Scientist: The target is a DUF2493 domain-containing protein from Nocardia.

Target sequence: MRRLLVTGSRNWTDRQIIRDALAAAWRHLQPGPIVLVHGAARGADTIAADIWTGGGLPTEPHPAKWDQACGPTCTHRRQRDSRVYHTCAGGIRNQLMVDLGADLVLGFPIGAGWSGTKDCLARARAAGIRDVREHQSGPVGGSR

Starting minibinder: QIKKLIDRFLKSFKEYKKENGGDSEKLKKIEKMLEEAVELYKKMDNEEDEEKIKASLGEVYFEFLELLD

In silico complex, binder last:
């Protein structure tokens, strides 16, 4: 079973870029079955998972546990409206996915700044995963 | 299940042809690939056959997705 890891912006909307990247990845990783590994977030993860499952292809979701502190001295607690969450949860989930291994990583970040997507790509590269493909969002005039 | 996936693809192609016509060379190529996968499914005997059908259906799927855009 080959492992295709997808990471990307929660604000990603361009389905065609993801579809093209998934098609290329699927063809590159032939022969044999390929599981799509993703963080189950909205945006790029959801789009990729929808495309993959539409073809009858298997997925492995890894949702972050936003309500869990990383330890008793966690300094990552945040509050937005009435919802409490821990910003360390995304990085913990990203490291888990990388630790499980990937034959290919597809990244779909928005913008040049640091993000959860850039974090996952950096972890993948640090783990020695050689095939890491980063994609930029939409052409001129799109929202960013 | 391979059978359910084949049935879904056949339905999708029928709906596409109803809305867009059926005479493009690309659609004819994709339909031929799907027909070949159906014939392999009818004769499926082992794990190697199953993997060949799945690879064919994956190619059909991504070619069809490209056509929809």
């Amino acid at each position: 079973m080959r492992r295709l890891l997808v990471t990307g912006s929660r604000n990603w909307t361009d389905r065609q870029i993801i579809r093209d990247a998934l098609a290329a990845a699927w063809r590159h990783l032939q022969p044999g079955p390929i599981v799509l590994v993703h963080g189950a977030a909205r945006g790029a993860d959801t789009i990729a998972a929808d495309i993959w499952t539409g073809g009858g292809l298997p997925t492995e979701p890894h949702p972050a546990k936003w309500d869990q502190a990383c330890g008793p001295t966690c300094t990552h607690r945040r509050q937005r409206d009435s919802r409490v969450y821990h910003t360390c949860a995304g990085g913990i989930r990203n490291q888990l996915m990388v630790d499980l291994g990937a034959d290919l990583v597809l990244g779909f970040p928005i913008g040049a700044g640091w993000s959860g997507t850039k974090d996952c790509l950096a972890r993948a590269r640090a783990a020695g995963i050689r095939d890491v493909r980063e994609h930029q969002s939409g052409p001129v005039g799109g929202s960013r | 299940q391979i059978k359910k996936l084949i049935d879904r693809f056949l339905k999708s192609f029928k709906e596409y042809k109803k809305e867009n016509g059926g005479d493009s060379e690309k659609l004819k190529k994709i339909e031929k690939m799907l027909e070949e996968a159906v014939e392999l499914y009818k004769k499926m005997d082992n794990e190697e056959d199953e993997e060949k059908i799945k690879a064919s259906l994956g190619e059909v799927y991504f070619e069809f997705l490209e056509l929809l855009d």

All structures and binding effects here are model predictions, and experiments might show otherwise.

What does p.Tyr61Ser + p.Asp69Lys do to the binder?

Colleague: Predicted affinity falls sharply, and no reliable pose emerges. Tyr61, in the binder's third helix, lies against target Ile51, Gly54 and Gly55, while terminal Asp69 pairs with target Arg19. Shrinking one and reversing the other's charge could each hurt.

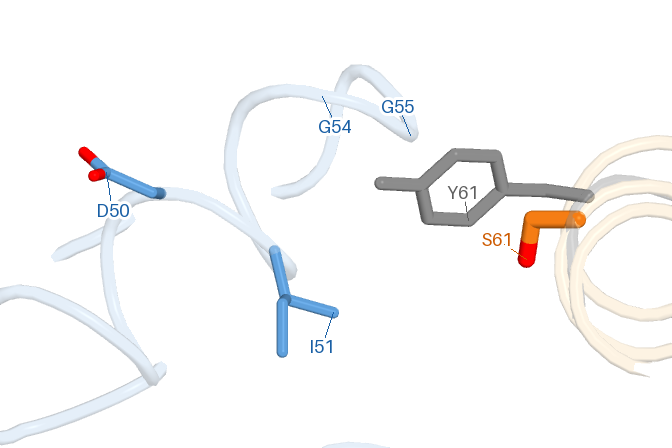
Binder edit p.Tyr61Ser, laid onto the earlier pose near target Ile51, Gly54 and Gly55, with the old side chain gray, the new orange and target residues blue. Here and below, any dashes link polar atoms that lie close in one sampled model; the text follows the consensus of the predictions, so the two can differ.

Scientist: And p.Tyr61Asn alone?

Colleague: It is predicted to weaken binding greatly, again without a dependable pose. The starting design apparently relies on tyrosine's packing or its hydrogen bond to the target's Ile51 backbone.

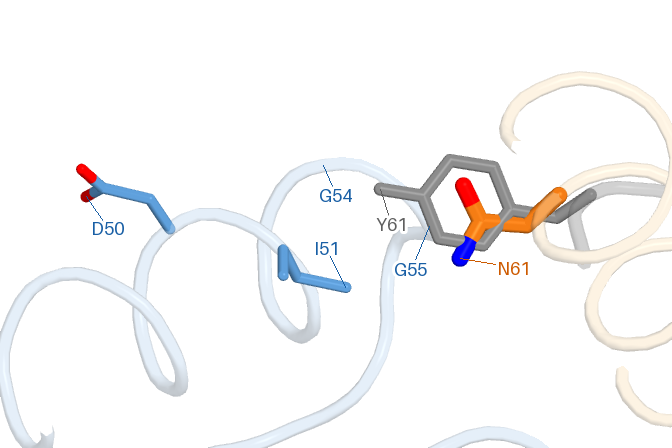
Edit p.Tyr61Asn near target Ile51, Gly54 and Gly55.

Scientist: What about p.Gly58Val, in the same helix?

Colleague: Computed binding goes up, making this the best design so far. Glycine only grazes target Trp26, whereas valine nestles against Trp26 and Leu57, probably burying more nonpolar surface. Binder Ala55 also gains contact with Trp26, though binder Phe62 loses target Trp52 and Leu57.

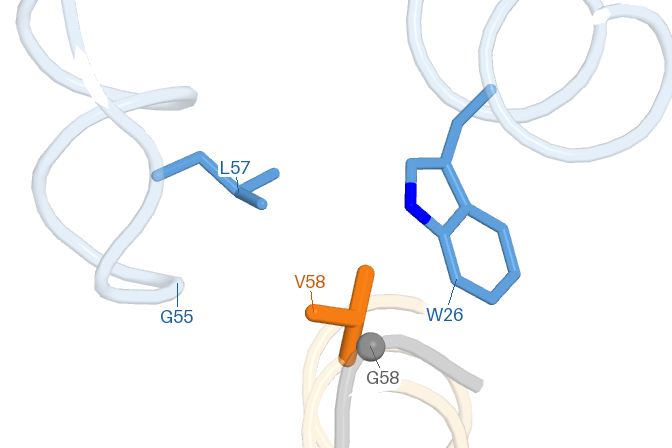
Edit p.Gly58Val beside target Trp26 and Leu57.

Scientist: How does p.Arg8Lys fare in the first helix?

Colleague: Predicted affinity is essentially unchanged, so Arg8 stays. Lysine loses some packing but still hydrogen-bonds to the target's Gly54 backbone, suggesting either donor serves.

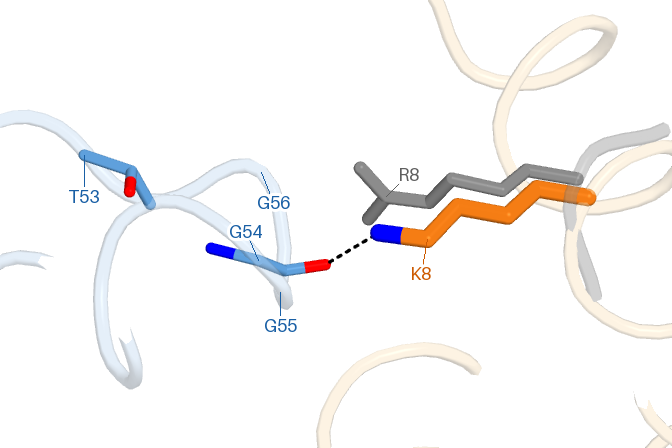
Edit p.Arg8Lys near target Gly54.

Scientist: And p.Leu5Phe + p.Leu65Met?

Colleague: That is a large predicted loss. Phe5 touches target Gly55 and Gly56 as leucine does, and Met65 keeps target Arg19 while adding Ile51. Binder Arg8 loses packing against Gly54, but the contacts hardly explain such a drop.

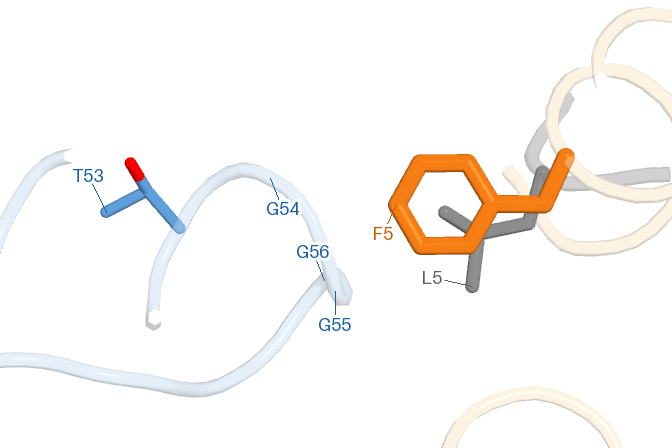
Edit p.Leu5Phe near target Gly55 and Gly56.

Scientist: What happens with p.Tyr61Asn + p.Glu66Ala?

Colleague: The calculation favors the pair, which becomes the best design so far. Asn61 keeps the hydrogen bond to the target's Ile51 backbone, while binder Phe62 and Leu65 take over packing against Ile51. Ala66 rests against target Arg19, which glutamate scarcely reaches. Asparagine's earlier loss evidently depends on context: Val58, Ala66 or both may accommodate it.

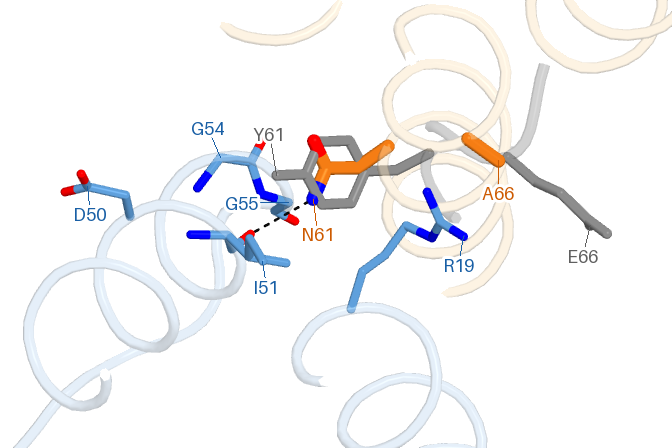
Edits p.Tyr61Asn + p.Glu66Ala near target Arg19, Ile51, Gly54 and Gly55.

Scientist: What of p.Glu59Trp + p.Leu65Arg?

Colleague: Computed binding holds about level, and neither edit is kept. Trp59 trades a salt bridge with target Arg27 for broader packing on Ala23, Trp26 and Arg27. Arg65 pairs with target Asp50 but approaches positively charged Arg15. Gains and costs may cancel.

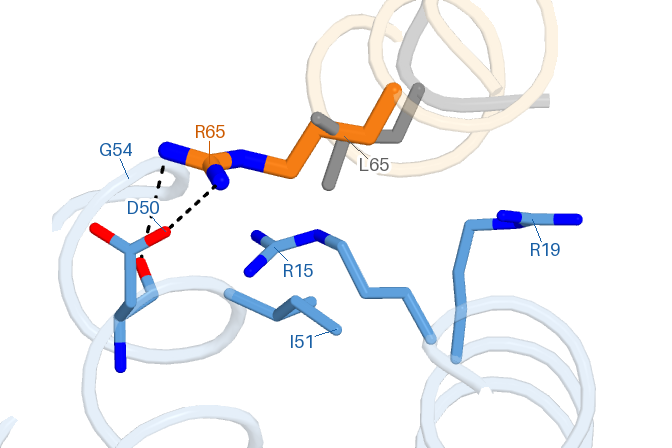
Edit p.Leu65Arg near target Arg15, Asp50 and Ile51.

Scientist: And p.Asn61Tyr + p.Phe62Ile?

Colleague: Predicted affinity falls. Tyrosine regains its packing on target Ile51, but Ile62 lacks phenylalanine's reach to Leu22 and Ile51, touching Arg27 instead. Binder Leu65 and Ala66 also lose contacts. Poorer filling of that hydrophobic patch is plausible, though neither edit is isolated.

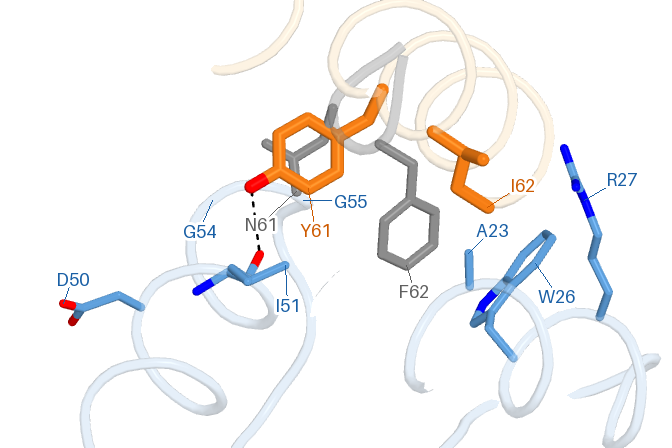
Edits p.Asn61Tyr + p.Phe62Ile near target Ala23, Trp26, Arg27 and Ile51.

Scientist: How about p.Met33Glu + p.Leu65Asp?

Colleague: This is a predicted gain, and both edits enter the best design so far. Where leucine packs against target Arg19 and Ile51, Asp65 forms salt bridges with Arg15 and Arg19, and binder Asp69 gains packing against those arginines. Charge matching is a likely reason. Position 33, in the second helix, makes no lasting target contact either way, but could contribute indirectly.

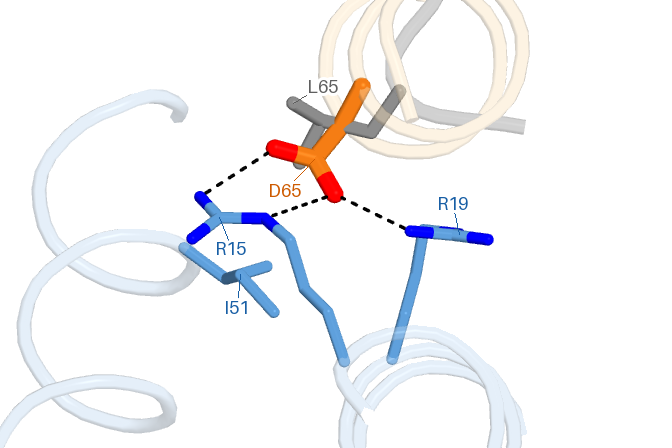
Edit p.Leu65Asp near target Arg15 and Arg19.

Scientist: What does p.Phe9Gln + p.Glu59Lys give?

Colleague: Computed binding goes down. Lys59 still touches target Trp26 but forfeits the salt bridge to Arg27. Position 9 only brushes target Gly54 before and after, though losing phenylalanine might disturb the binder's own packing.

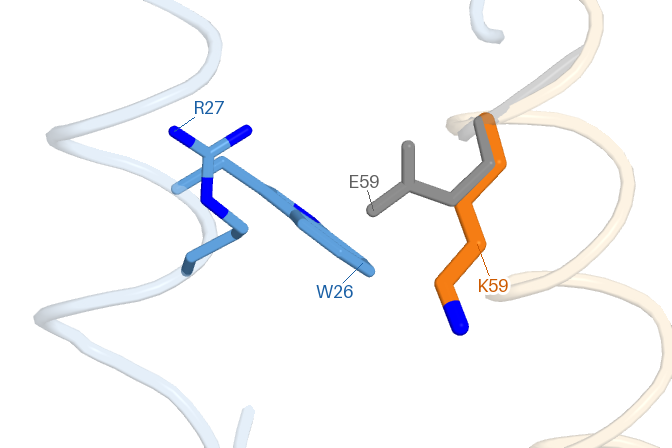
Edit p.Glu59Lys near target Trp26 and Arg27.

Scientist: And p.Asn61Ile?

Colleague: The calculation strongly disfavors it. Isoleucine touches target Gly55 and Leu57 but loses Gly54 and the hydrogen bond to Ile51's backbone. Since its side chain cannot donate, that bond probably matters.

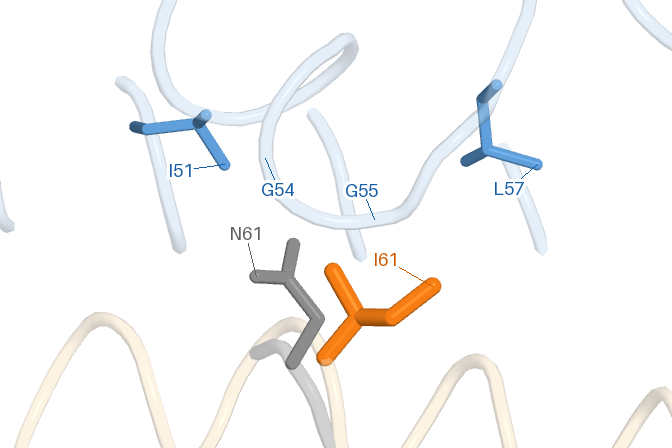
Edit p.Asn61Ile near target Ile51, Gly54, Gly55 and Leu57.

Scientist: What about p.Val58Leu + p.Asn61Glu?

Colleague: Predicted affinity drops steeply, with no trustworthy pose. Leucine might crowd valine's spot by target Trp26 and Leu57, and glutamate cannot replace asparagine as a donor to Ile51's backbone. Either could be responsible.

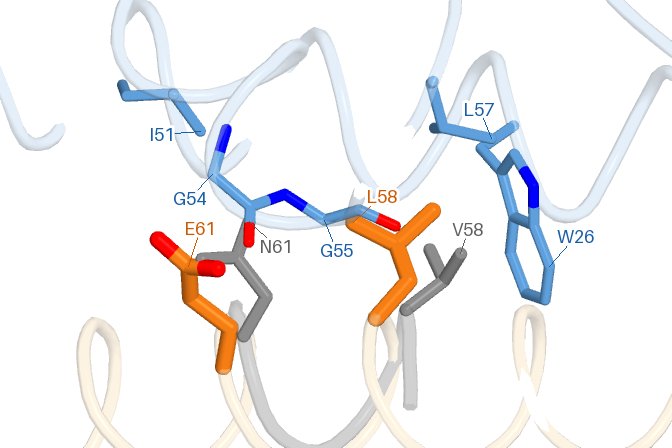
Edits p.Val58Leu + p.Asn61Glu, laid onto the earlier pose near target Trp26, Ile51 and Leu57.

Scientist: How does p.Ala55His do?

Colleague: Computed binding barely moves, so alanine stays. Histidine keeps the contact with target Trp26 and adds Gln30, suggesting spare room but little reward for filling it.

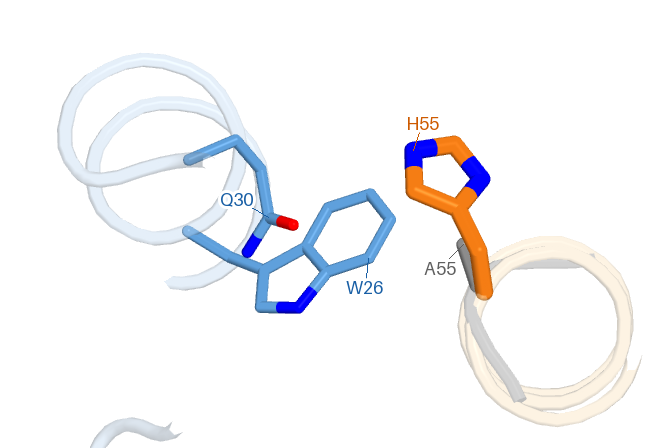
Edit p.Ala55His near target Trp26 and Gln30.

Scientist: And p.Phe62Gly?

Colleague: A large predicted loss follows, and the pose becomes uncertain. The edit removes the ring spanning target Leu22, Ala23, Trp26 and Ile51, presumably leaving a gap. Glycine may also loosen the binder's helix.

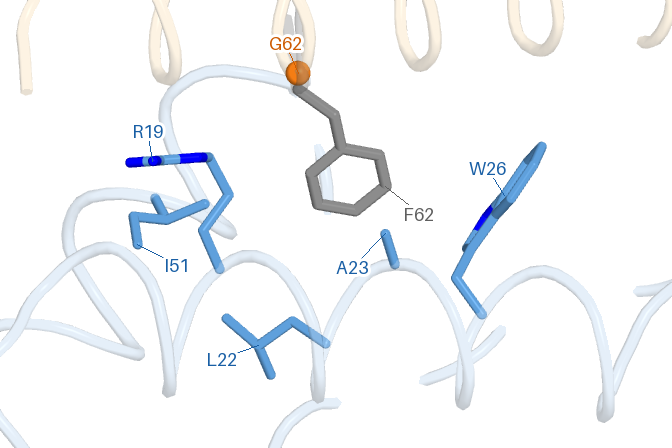
Edit p.Phe62Gly, laid onto the earlier pose near target Leu22, Ala23, Trp26 and Ile51.

Scientist: What about p.Arg8Leu + p.Phe62Glu?

Colleague: They are predicted to weaken binding severely, leaving no credible pose. Leucine cannot supply arginine's hydrogen bond to target Gly54, and glutamate would bring charge into phenylalanine's hydrophobic site. Their shares can't be separated.

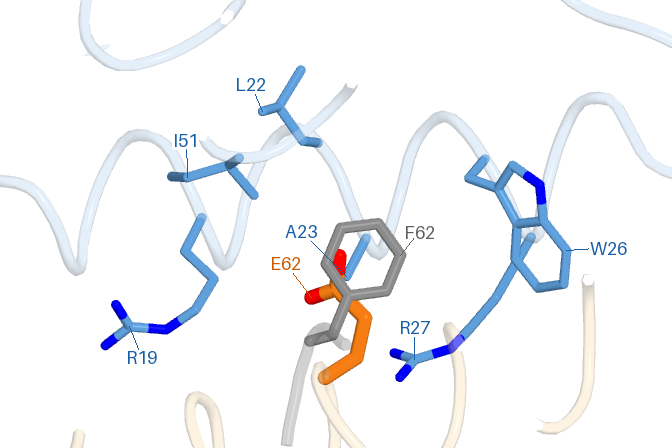
Edit p.Phe62Glu, laid onto the earlier pose near target Leu22, Ala23, Trp26 and Ile51.

Scientist: And p.Phe62Val + p.Asp65Glu?

Colleague: Computed binding goes far down, with no well-defined pose. Valine is probably too small to replace the ring, and glutamate's extra length could upset the pairing with target Arg15 and Arg19.

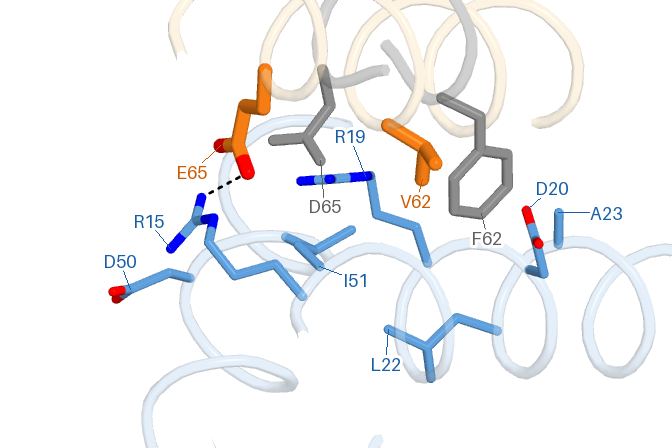
Edits p.Phe62Val + p.Asp65Glu near target Arg15, Arg19, Leu22 and Ile51.

Scientist: What comes of p.Gln1Val + p.Asp65Glu?

Colleague: Predicted affinity falls heavily. Glu65 keeps the salt bridge to target Arg15 but loses the one to Arg19, and binder Asp69 stops packing against either. Position 1 has no stable target contact before or after, so side-chain length at 65 is the likelier cause.

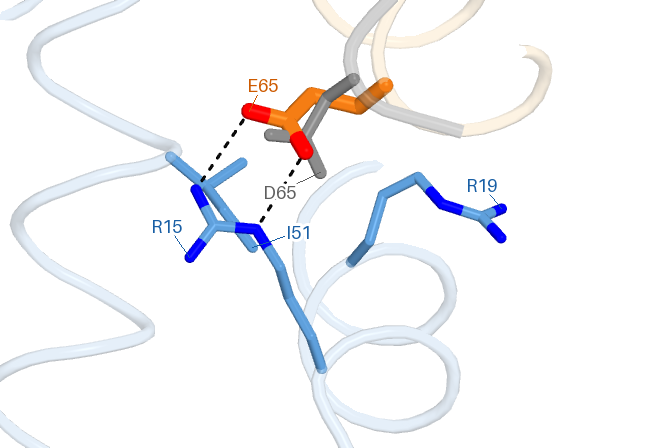
Edit p.Asp65Glu near target Arg15, Arg19 and Ile51.

Scientist: And p.Leu5Phe + p.Asp69Asn?

Colleague: The pair is strongly disfavored by the calculation. Neutral Asn69 loses the salt bridge to target Arg19, retaining contact with Arg15, while position 5 shifts from target Gly55 to Gly56. Phe5 also appears in an earlier large loss, so the missing charge may not be solely responsible.

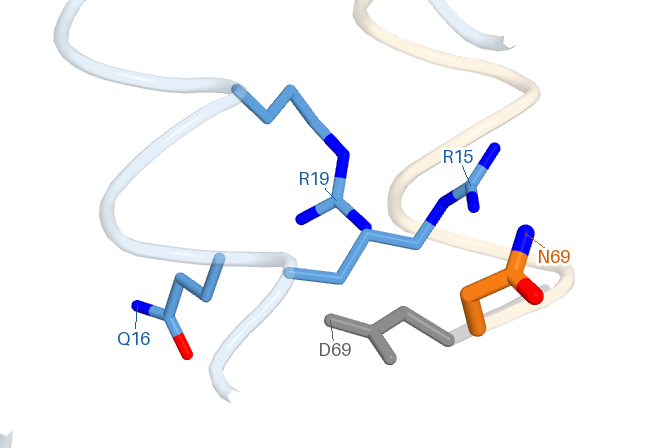
Edit p.Asp69Asn near target Arg15, Gln16 and Arg19.

Scientist: Which design is best overall?

Colleague: The one carrying p.Met33Glu + p.Gly58Val + p.Tyr61Asn + p.Leu65Asp + p.Glu66Ala. Its predicted binding is far stronger than the starting design's, and its interface is modelled with confidence.

Final sequence: QIKKLIDRFLKSFKEYKKENGGDSEKLKKIEKELEEAVELYKKMDNEEDEEKIKASLVEVNFEFDALLD

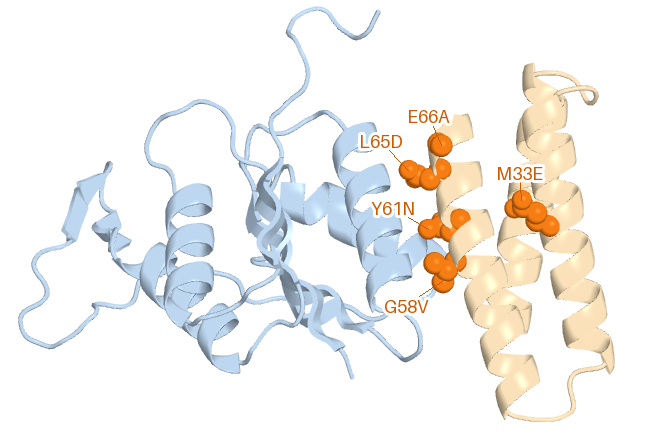
The final complex, with the target pale blue, the binder pale orange and side chains differing from the start as orange spheres.

Scientist: What does this target want from a binder?

Colleague: The predictions favor an interface carried mainly by the binder's third helix. At its hydrophobic center, Phe62 covers target Leu22, Ala23, Trp26 and Ile51, and Val58 meets Trp26 and Leu57. Hydrogen-bond donors suit the target's exposed backbone: Asn61 for Ile51, given the accompanying edits, and arginine or lysine at 8 for Gly54. Acidic residues suit the target's arginines, with Asp65 and Asp69 at Arg15 and Arg19, small Ala66 alongside, and the more replaceable Glu59 at Arg27.

The predictions argue against shrinking Phe62 or putting isoleucine at 61. With less certainty, since these edits come paired with others, they also disfavor charge at 62, glutamate at 65, phenylalanine at 5, lysine at 59 and losing the negative charge at 69.